Substitutions in a nanobody designed against a Hymenobacter fasciclin domain-containing protein

The starting design was a 114-residue nanobody (VHH) that sat against a patch of strands and loops on a fasciclin domain-containing protein from Hymenobacter. All structures and outcomes below were computed by a prediction model, not measured, and real binding may differ.

Target sequence: MLKHLLLTLAAAGTSLAALAQQGPGFATAGKAGVAVQATGARALPSRGASFLAPMSLSGNTFSAASPIVRNLQDAGTYKHLVLAAERAYLVDVLQQAGPHTVFAPNDDAFGQLPAGLLDDLSRPHNRARLHALIGTHIVPGDLKEQDLTPGRVLTTVAGTTLTVRRSGGRVALEDQFGKRAYLTVTNQPASNGTVHTLANVLGLP

Starting design: QVQLVESGGGLVQAEGSLRLSCLVSGDLFSTGSLGWYRQAPGKQREFVARILDNDVIFYADSVRGRFTISKDNSKKTLYLQMGSLQPEDTAVYYCRLSADDDYWGQGTQVTVSS

This is the structural model for those sequences.
Amino acid sequence: MLKHLLLTLAAAGTSLAALAQQGPGFATAGKAGVAVQATGARALPSRGASFLAPMSLSGNTFSAASPIVRNLQDAGTYKHLVLAAERAYLVDVLQQAGPHTVFAPNDDAFGQLPAGLLDDLSRPHNRARLHALIGTHIVPGDLKEQDLTPGRVLTTVAGTTLTVRRSGGRVALEDQFGKRAYLTVTNQPASNGTVHTLANVLGLP
Amino acid sequence: QVQLVESGGGLVQAEGSLRLSCLVSGDLFSTGSLGWYRQAPGKQREFVARILDNDVIFYADSVRGRFTISKDNSKKTLYLQMGSLQPEDTAVYYCRLSADDDYWGQGTQVTVSS
């Protein structure tokens, strides 16, 4: 189940990069051209994207056309999160229509955990604990960074809470245990919600 | 400008009780989350209990049912009523106010003898 999803995305993951390189894209209809324009003209990232260009230029290549899980897989820097979500049986949830907001620790954030902790939580007898941990990073709804106002309390899929804090121009989330994680990249789009990158893993006492 | 001062720690026998208090000076008492943490010798500081901005309360599993967190807004004081104390509860207990900035007290020692 989760292994098949990984394998599918490994085979298809390059196809997102390959989609960026192949395939007639969605030229604007009536377009300029394919336009001529459109495409070819420039830069061809459009051929891998003769598709339309990615929706954001803020330094991340998340695509609003792909679901959250696919975007996390294709980014290549959320490997621990994706694997943990698979082992916790949360990938099917994240593939549903949502919308979902995911506060996603990247691999550097997971690297800050005590040695062996993630491996221990990933064992089958800890699946419920891993499910709660990963579920603490998922909030129903489509929350953009501007929706994260100071003091706002978010209820997670795990039934726990995240409280928004803003200090020094940065946005942080504080979990039910009081641990804080700052958002580093915000408003990353997906077809079924929004992803914000977190600097630390939340939900651990 | 915000200061937190804990009191109420001390030596108590197993199965005994203590009530910790934390007086918060400043304007943030009603707008932040309030909590208790503890650190036993040689261990990392760990979560004990919190009251969130919306008054929802969380406890660590190790103290649920034995400890009660509460607050008195008029006195700007956070409390931890600790019952059924065991030697494993021996630690320095810290009060915390968590708003946009983060404020900690200096801690109060609780020692539970058998």

Residues are numbered sequentially along each chain, without an antibody numbering scheme. The binder's framework residues Y37 and F47 met target F177, while S33 in CDR1 hydrogen-bonded to target R165. In CDR2, R50, L52, D53 and F58 lay along target T161, R165 and the stretch from E174 to G178. In CDR3, R96, S98, A99 and D100 engaged target R165, R166, E174, G178 and R180.

Each mutant carried one substitution in the binder and was compared with the reference, meaning the best design up to that point.

1. A99P, in CDR3, ranked far lower than the starting design. The backbone of A99 had hydrogen-bonded to target R180, whereas the mutant could not be placed on the target with confidence. Proline restricts backbone geometry and may have kept the loop from adopting the shape that met this arginine.

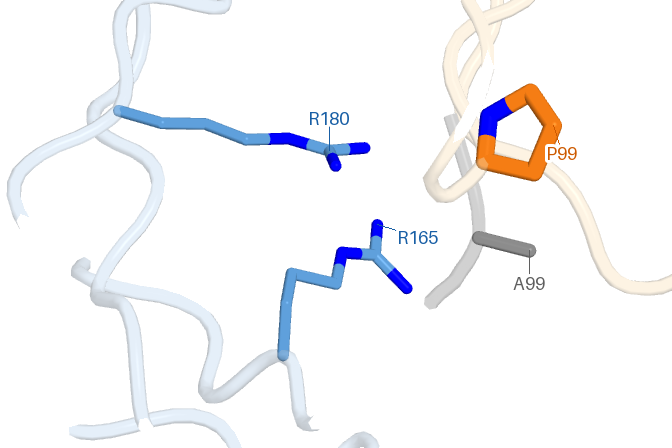
A99P beside target R165 and R180, with the old side chain in gray, the new one in orange and target residues in blue. Here and below, any dashes link polar atoms that lie close in one sampled model; the text follows the consensus of the predictions, so the two can differ.

2. D100F, at the next CDR3 position, gave a much poorer predicted binder. D100 had rested against target R166 and hydrogen-bonded to its backbone, while its own backbone bonded to target R180. No reliable pose emerged with phenylalanine, whose ring cannot replace the hydrogen bonding of a carboxylate.

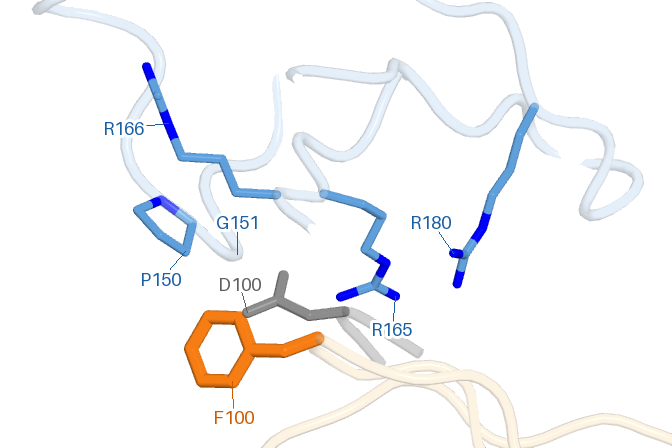
D100F with target P150, R165, R166 and R180.

3. F58Y, in CDR2, ranked higher and became the reference. F58 had only packed against target Q176. Tyrosine kept that contact, packed against target T161 as well, and hydrogen-bonded to both the side chain and backbone of that threonine. The added hydroxyl probably accounted for the gain, reaching a polar partner while the ring stayed in use.

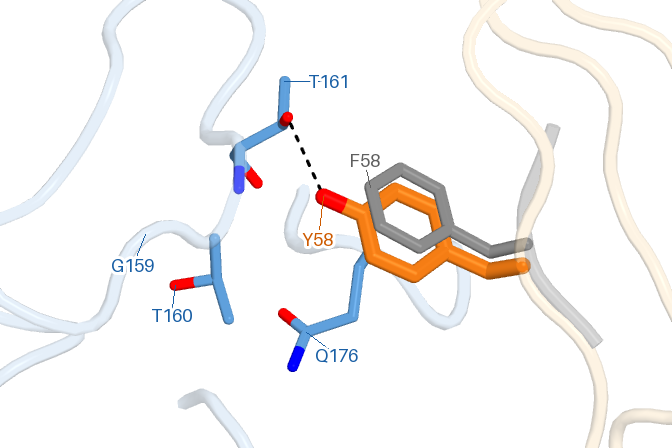
F58Y with target G159, T160, T161 and Q176.

4. With D102R in CDR3, the design ranked far below the reference. D102 had formed a salt bridge with target R180, although it also lay near the like charge of target E174. The mutant had no dependable pose. Reversing the charge presumably turned attraction to R180 into repulsion, and any benefit near E174 did not make up for it.

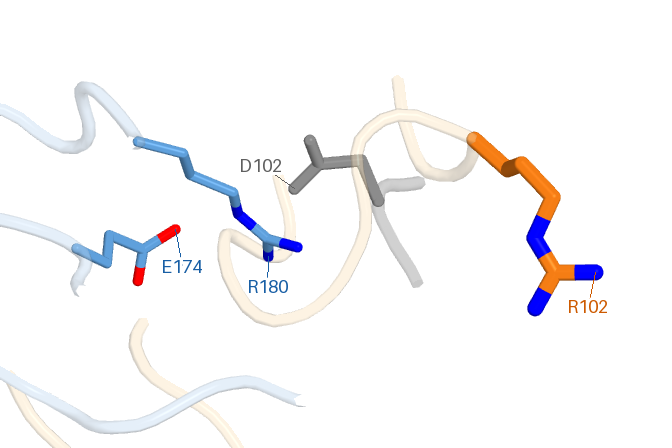
D102R laid onto the reference pose, near target E174 and R180.

5. D100I also made a much poorer predicted binder. The aspartate's contacts with target R166 and R180 gave way to an uncertain placement of the whole nanobody. Isoleucine is smaller than phenylalanine but equally unable to hydrogen-bond through its side chain, which suggested that the loss of the polar group mattered in both mutants.

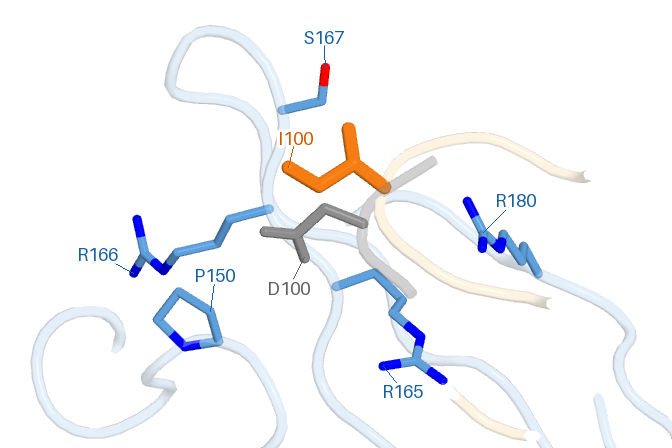
D100I with target P150, R165, R166, S167 and R180.

6. R50M, in CDR2, ranked much lower. R50 had formed a salt bridge with target E174, hydrogen-bonded to the backbone of target D175 and Q176, and packed against F177 and G178, despite the nearby positive charge of target R165. With methionine, the model found no convincing pose. A long, flexible side chain was apparently insufficient without arginine's charged, hydrogen-bonding tip.

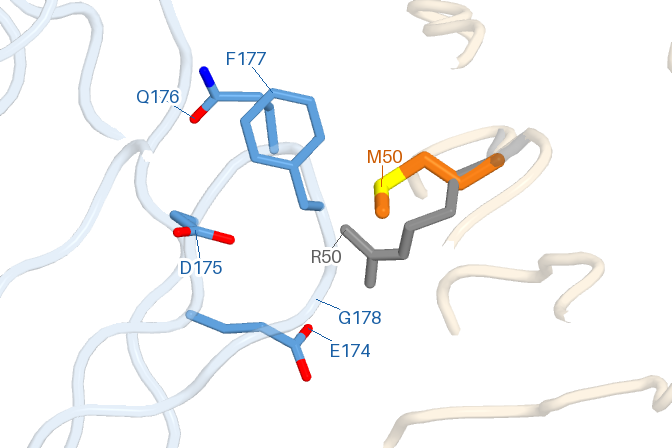
R50M laid onto the reference pose, beside target residues E174 to G178.

7. V56K, also in CDR2, produced a better predicted binder and was carried forward with F58Y. V56 had made no consistent contact with the target, whereas K56 hydrogen-bonded to the backbone of target G159. Lysine's length and terminal amine probably let it reach a carbonyl that valine could not use, extending the interface at no evident cost.

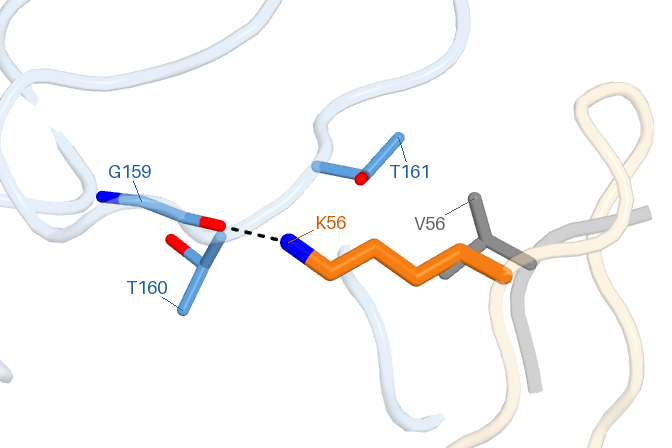
V56K with target G159, T160 and T161.

8. The CDR3 substitution R96L ranked far lower. R96 had shared target E174 with binder R50 as a salt-bridge partner, and had both packed against target G178 and hydrogen-bonded to its backbone. The leucine mutant's position on the target was unresolved. These polar interactions seemed to be worth more than relief from the like charge of nearby target R180.

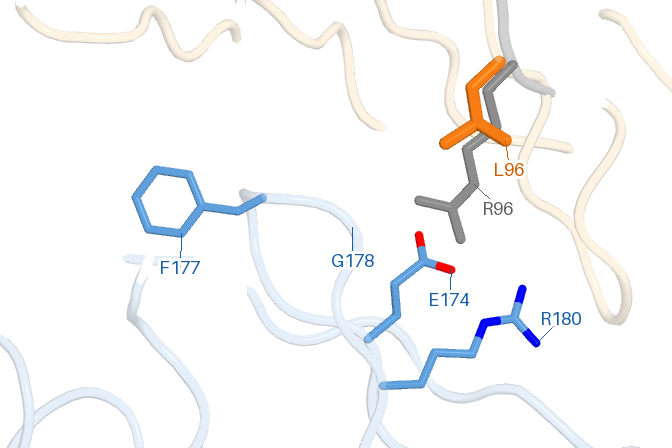
R96L with target E174, F177, G178 and R180.

9. Y58Q was a much poorer predicted binder than the reference. Glutamine still hydrogen-bonded to target T161, but lost the bond to its backbone and the packing against target Q176. Binder R50 also shifted, packing against Q176 instead of F177 and losing its bond to the Q176 backbone, though it no longer lay close to target R165. New contacts from binder D53 to target G151 and from binder S98 to target R180 did not compensate. Together with F58Y, this suggested that the aromatic ring helped seat CDR2 and that a polar tip alone was not enough.

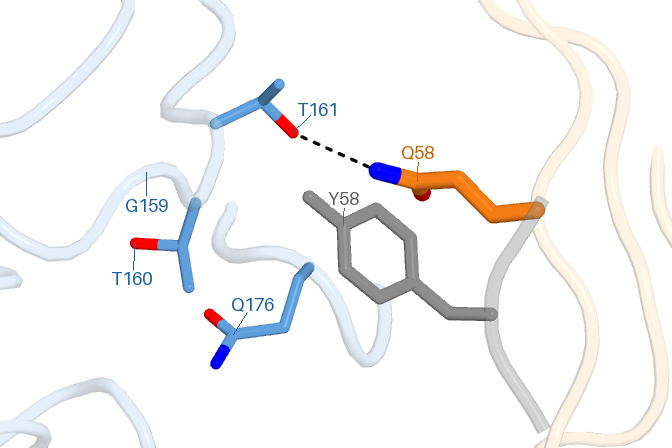
Y58Q with target G159, T160, T161 and Q176.

10. R50Y fell far below the reference in rank. No trustworthy pose replaced the one in which arginine had engaged target residues E174 to G178. Tyrosine can pack and donate a hydrogen bond, but it is neutral and rigid, so it probably could not serve both the glutamate and the neighbouring backbone.

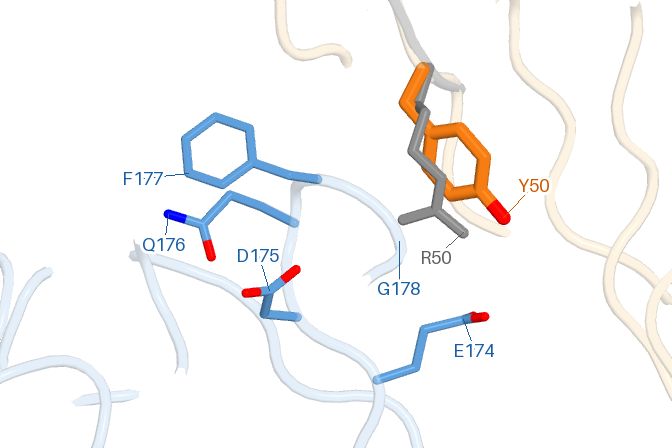
R50Y laid onto the reference pose, beside target residues E174 to G178.

11. R50L likewise ranked much lower, and the model could not settle on a placement. Leucine might in principle have packed against target F177, but it offered nothing to E174 or to the backbone of D175 and Q176. As with methionine, hydrophobic contact appeared to be a poor exchange for arginine's polar network.

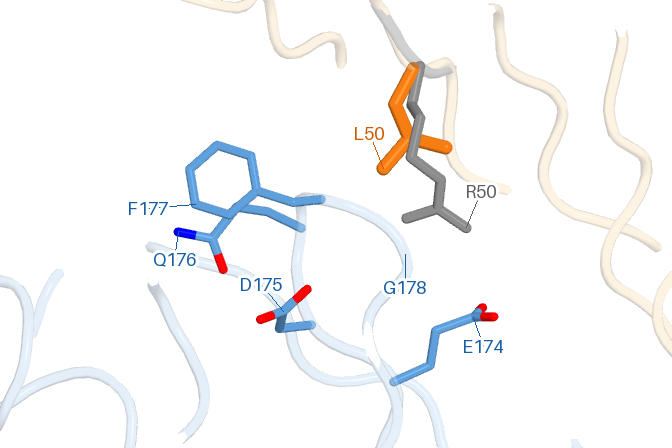
R50L laid onto the reference pose, beside target residues E174 to G178.

12. D100W yielded a much poorer predicted binder. Tryptophan packed against target P150, and binder S98 gained a hydrogen bond to target R180, but the contacts that D100 had made with R166 and R180 disappeared. Even a hydrophobic side chain that found a surface to rest on thus seemed unable to replace the aspartate's hold on the target strand.

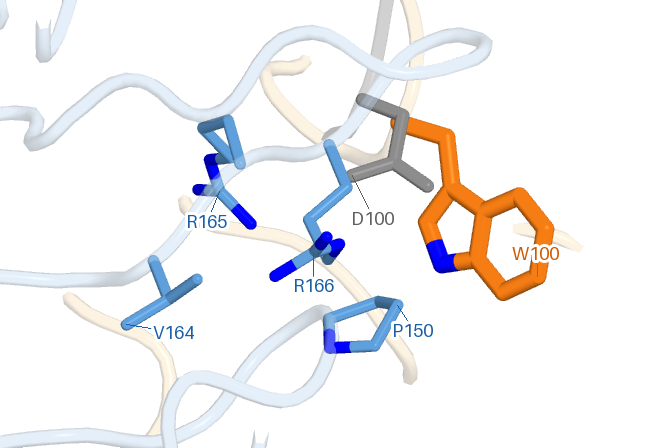
D100W with target P150, V164, R165 and R166.

13. D53S, in CDR2, ranked higher and joined F58Y and V56K in the reference. The salt bridge from D53 to target R165 was lost, and serine only grazed target V153. Meanwhile, binder S98 gained a side-chain hydrogen bond to R165. Removing the aspartate may have freed that arginine to engage CDR3, although the contacts alone did not establish why this exchange was favorable.

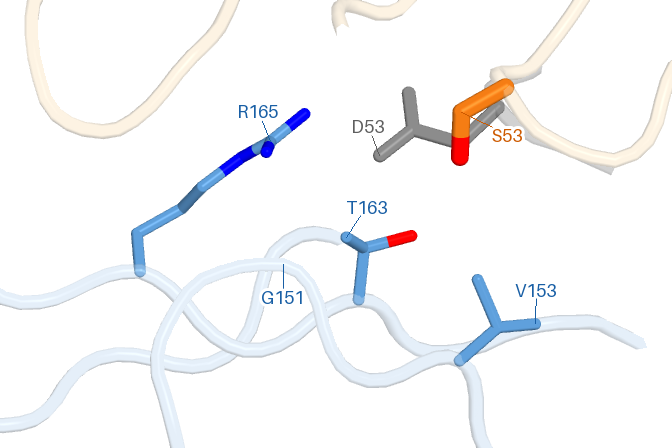
D53S with target G151, V153, T163 and R165.

14. The charge reversal R50D ranked far lower. Arginine's salt bridge and backbone hydrogen bonds gave way to a complex with no well-defined pose. Aspartate removed the like-charge pairing with target R165, but it is much shorter and would be expected to repel target E174. In keeping with the other substitutions here, the need to satisfy E174 and the adjacent backbone appeared to dominate.

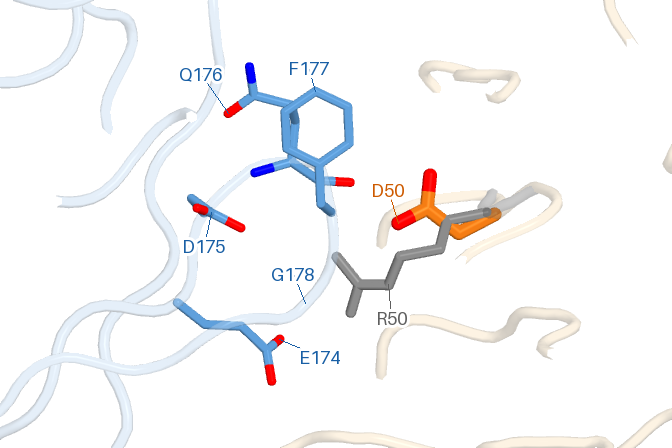
R50D laid onto the reference pose, beside target residues E174 to G178.

15. S33H, in CDR1, ranked about level with the reference and was not retained. By this stage, S33 made only marginal contact with target R165 and E174. Histidine packed against target T163 and hydrogen-bonded to it, so there was room for a larger polar residue. The contacts did not explain why this brought no net gain.

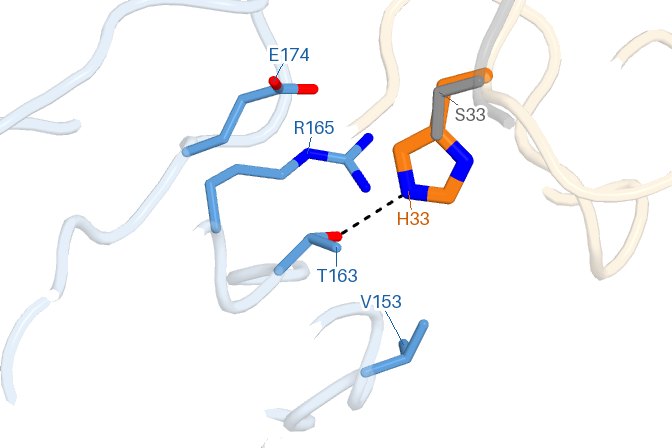
S33H with target V153, T163, R165 and E174.

16. S98Y, in CDR3, made the nanobody a far poorer predicted binder. S98 had hydrogen-bonded to target E174 and R165 through its side chain, and to R165 through its backbone as well. The tyrosine mutant could not be positioned reliably. Its hydroxyl lies much farther from the backbone, and its ring probably did not fit where serine had bridged these charged residues.

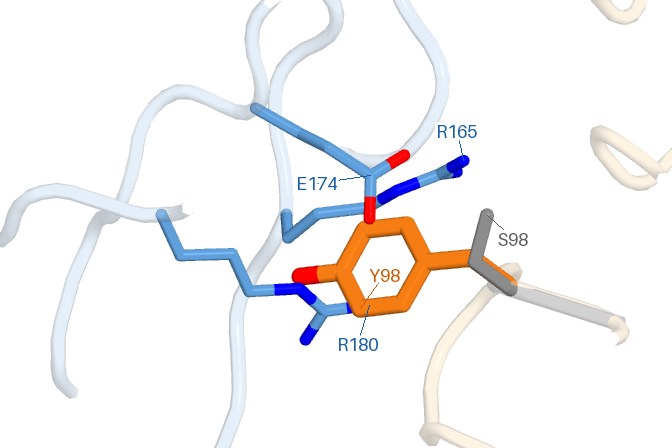
S98Y laid onto the reference pose, near target R165, E174 and R180.

17. D102W ranked much lower. The salt bridge to target R180 was gone, and the nanobody adopted a different pose in which W102 packed against target R129, outside the original site. Because both neutral tryptophan and positive arginine fared badly here, the negative charge facing R180 probably helped hold the original arrangement.

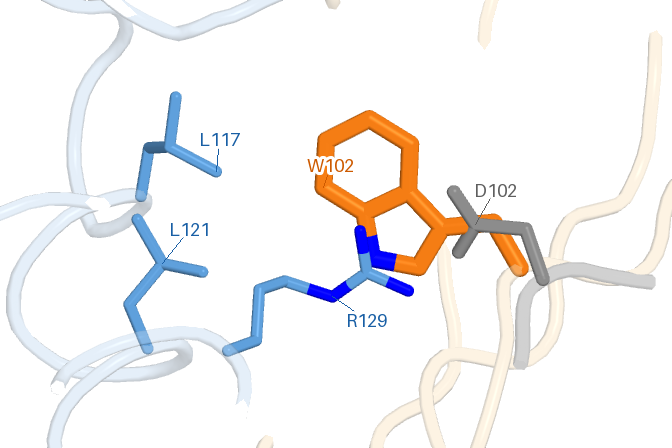
D102W near target L117, L121 and R129, with the reference binder laid onto the mutant's pose.

18. R96L, now made in the reference carrying D53S, again gave a much poorer predicted binder. Leucine kept no consistent target contact in place of arginine's interactions with E174 and G178. Binder S98 also lost its side-chain hydrogen bonds to target R165 and E174. R96 therefore seemed to support neighbouring CDR3 contacts as well as making its own.

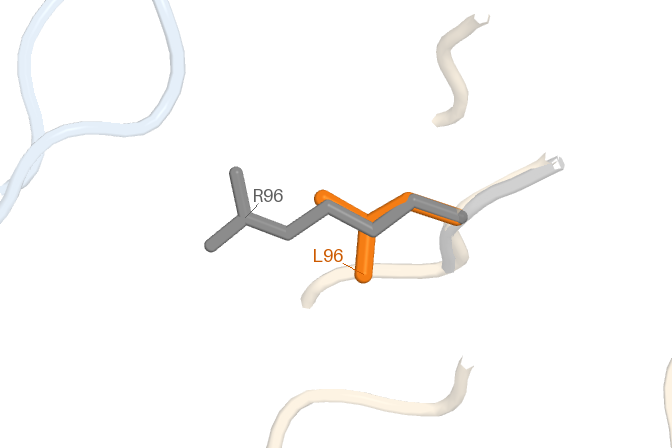
R96L with the reference binder laid onto the mutant's pose, and no target residue close enough to be drawn.

The best design overall combined D53S, V56K and F58Y, all in CDR2. It ranked far higher than the starting design, and its interface was predicted with confidence.

Final design: QVQLVESGGGLVQAEGSLRLSCLVSGDLFSTGSLGWYRQAPGKQREFVARILSNDKIYYADSVRGRFTISKDNSKKTLYLQMGSLQPEDTAVYYCRLSADDDYWGQGTQVTVSS

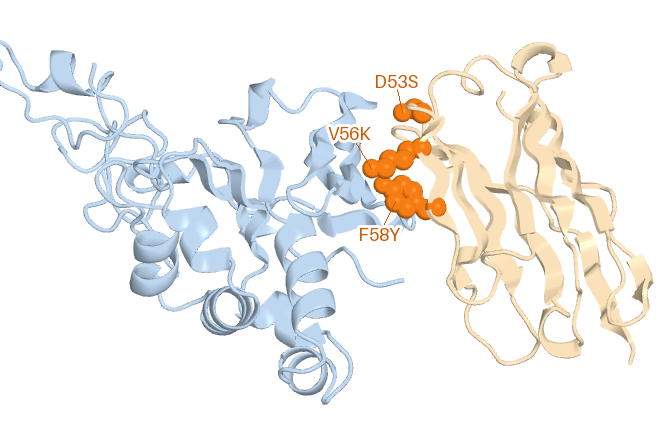
The final complex, with the target in pale blue, the binder in pale orange and the side chains that differ from the start as orange spheres.

For this target, the predictions favored a polar core built around E174, R165 and R180. The binder needed arginine at positions 50 and 96, where it could pair with target E174 and hydrogen-bond to the backbone that follows. In CDR3, the preferred residues were a small hydroxyl-bearing serine at 98, alanine rather than proline at 99, and aspartate at 100 and 102, facing the target's R166 backbone and R180 respectively. Binder Y37 and F47 against target F177, and L52 against T161, persisted in the final interface but were never varied.

The predicted gains lay around that core. Position 58 favored an aromatic ring with a hydroxyl, spanning target Q176 and T161. Position 56 favored a long hydrogen-bond donor reaching the target's G159 backbone, and position 53 did better with a small, neutral serine than with aspartate. Position 33 accepted serine or histidine about equally. The changes to avoid, according to the predictions, were hydrophobic or bulky replacements of the core's polar residues, charge reversal at 50 or 102, proline at 99, and loss of the ring at 58.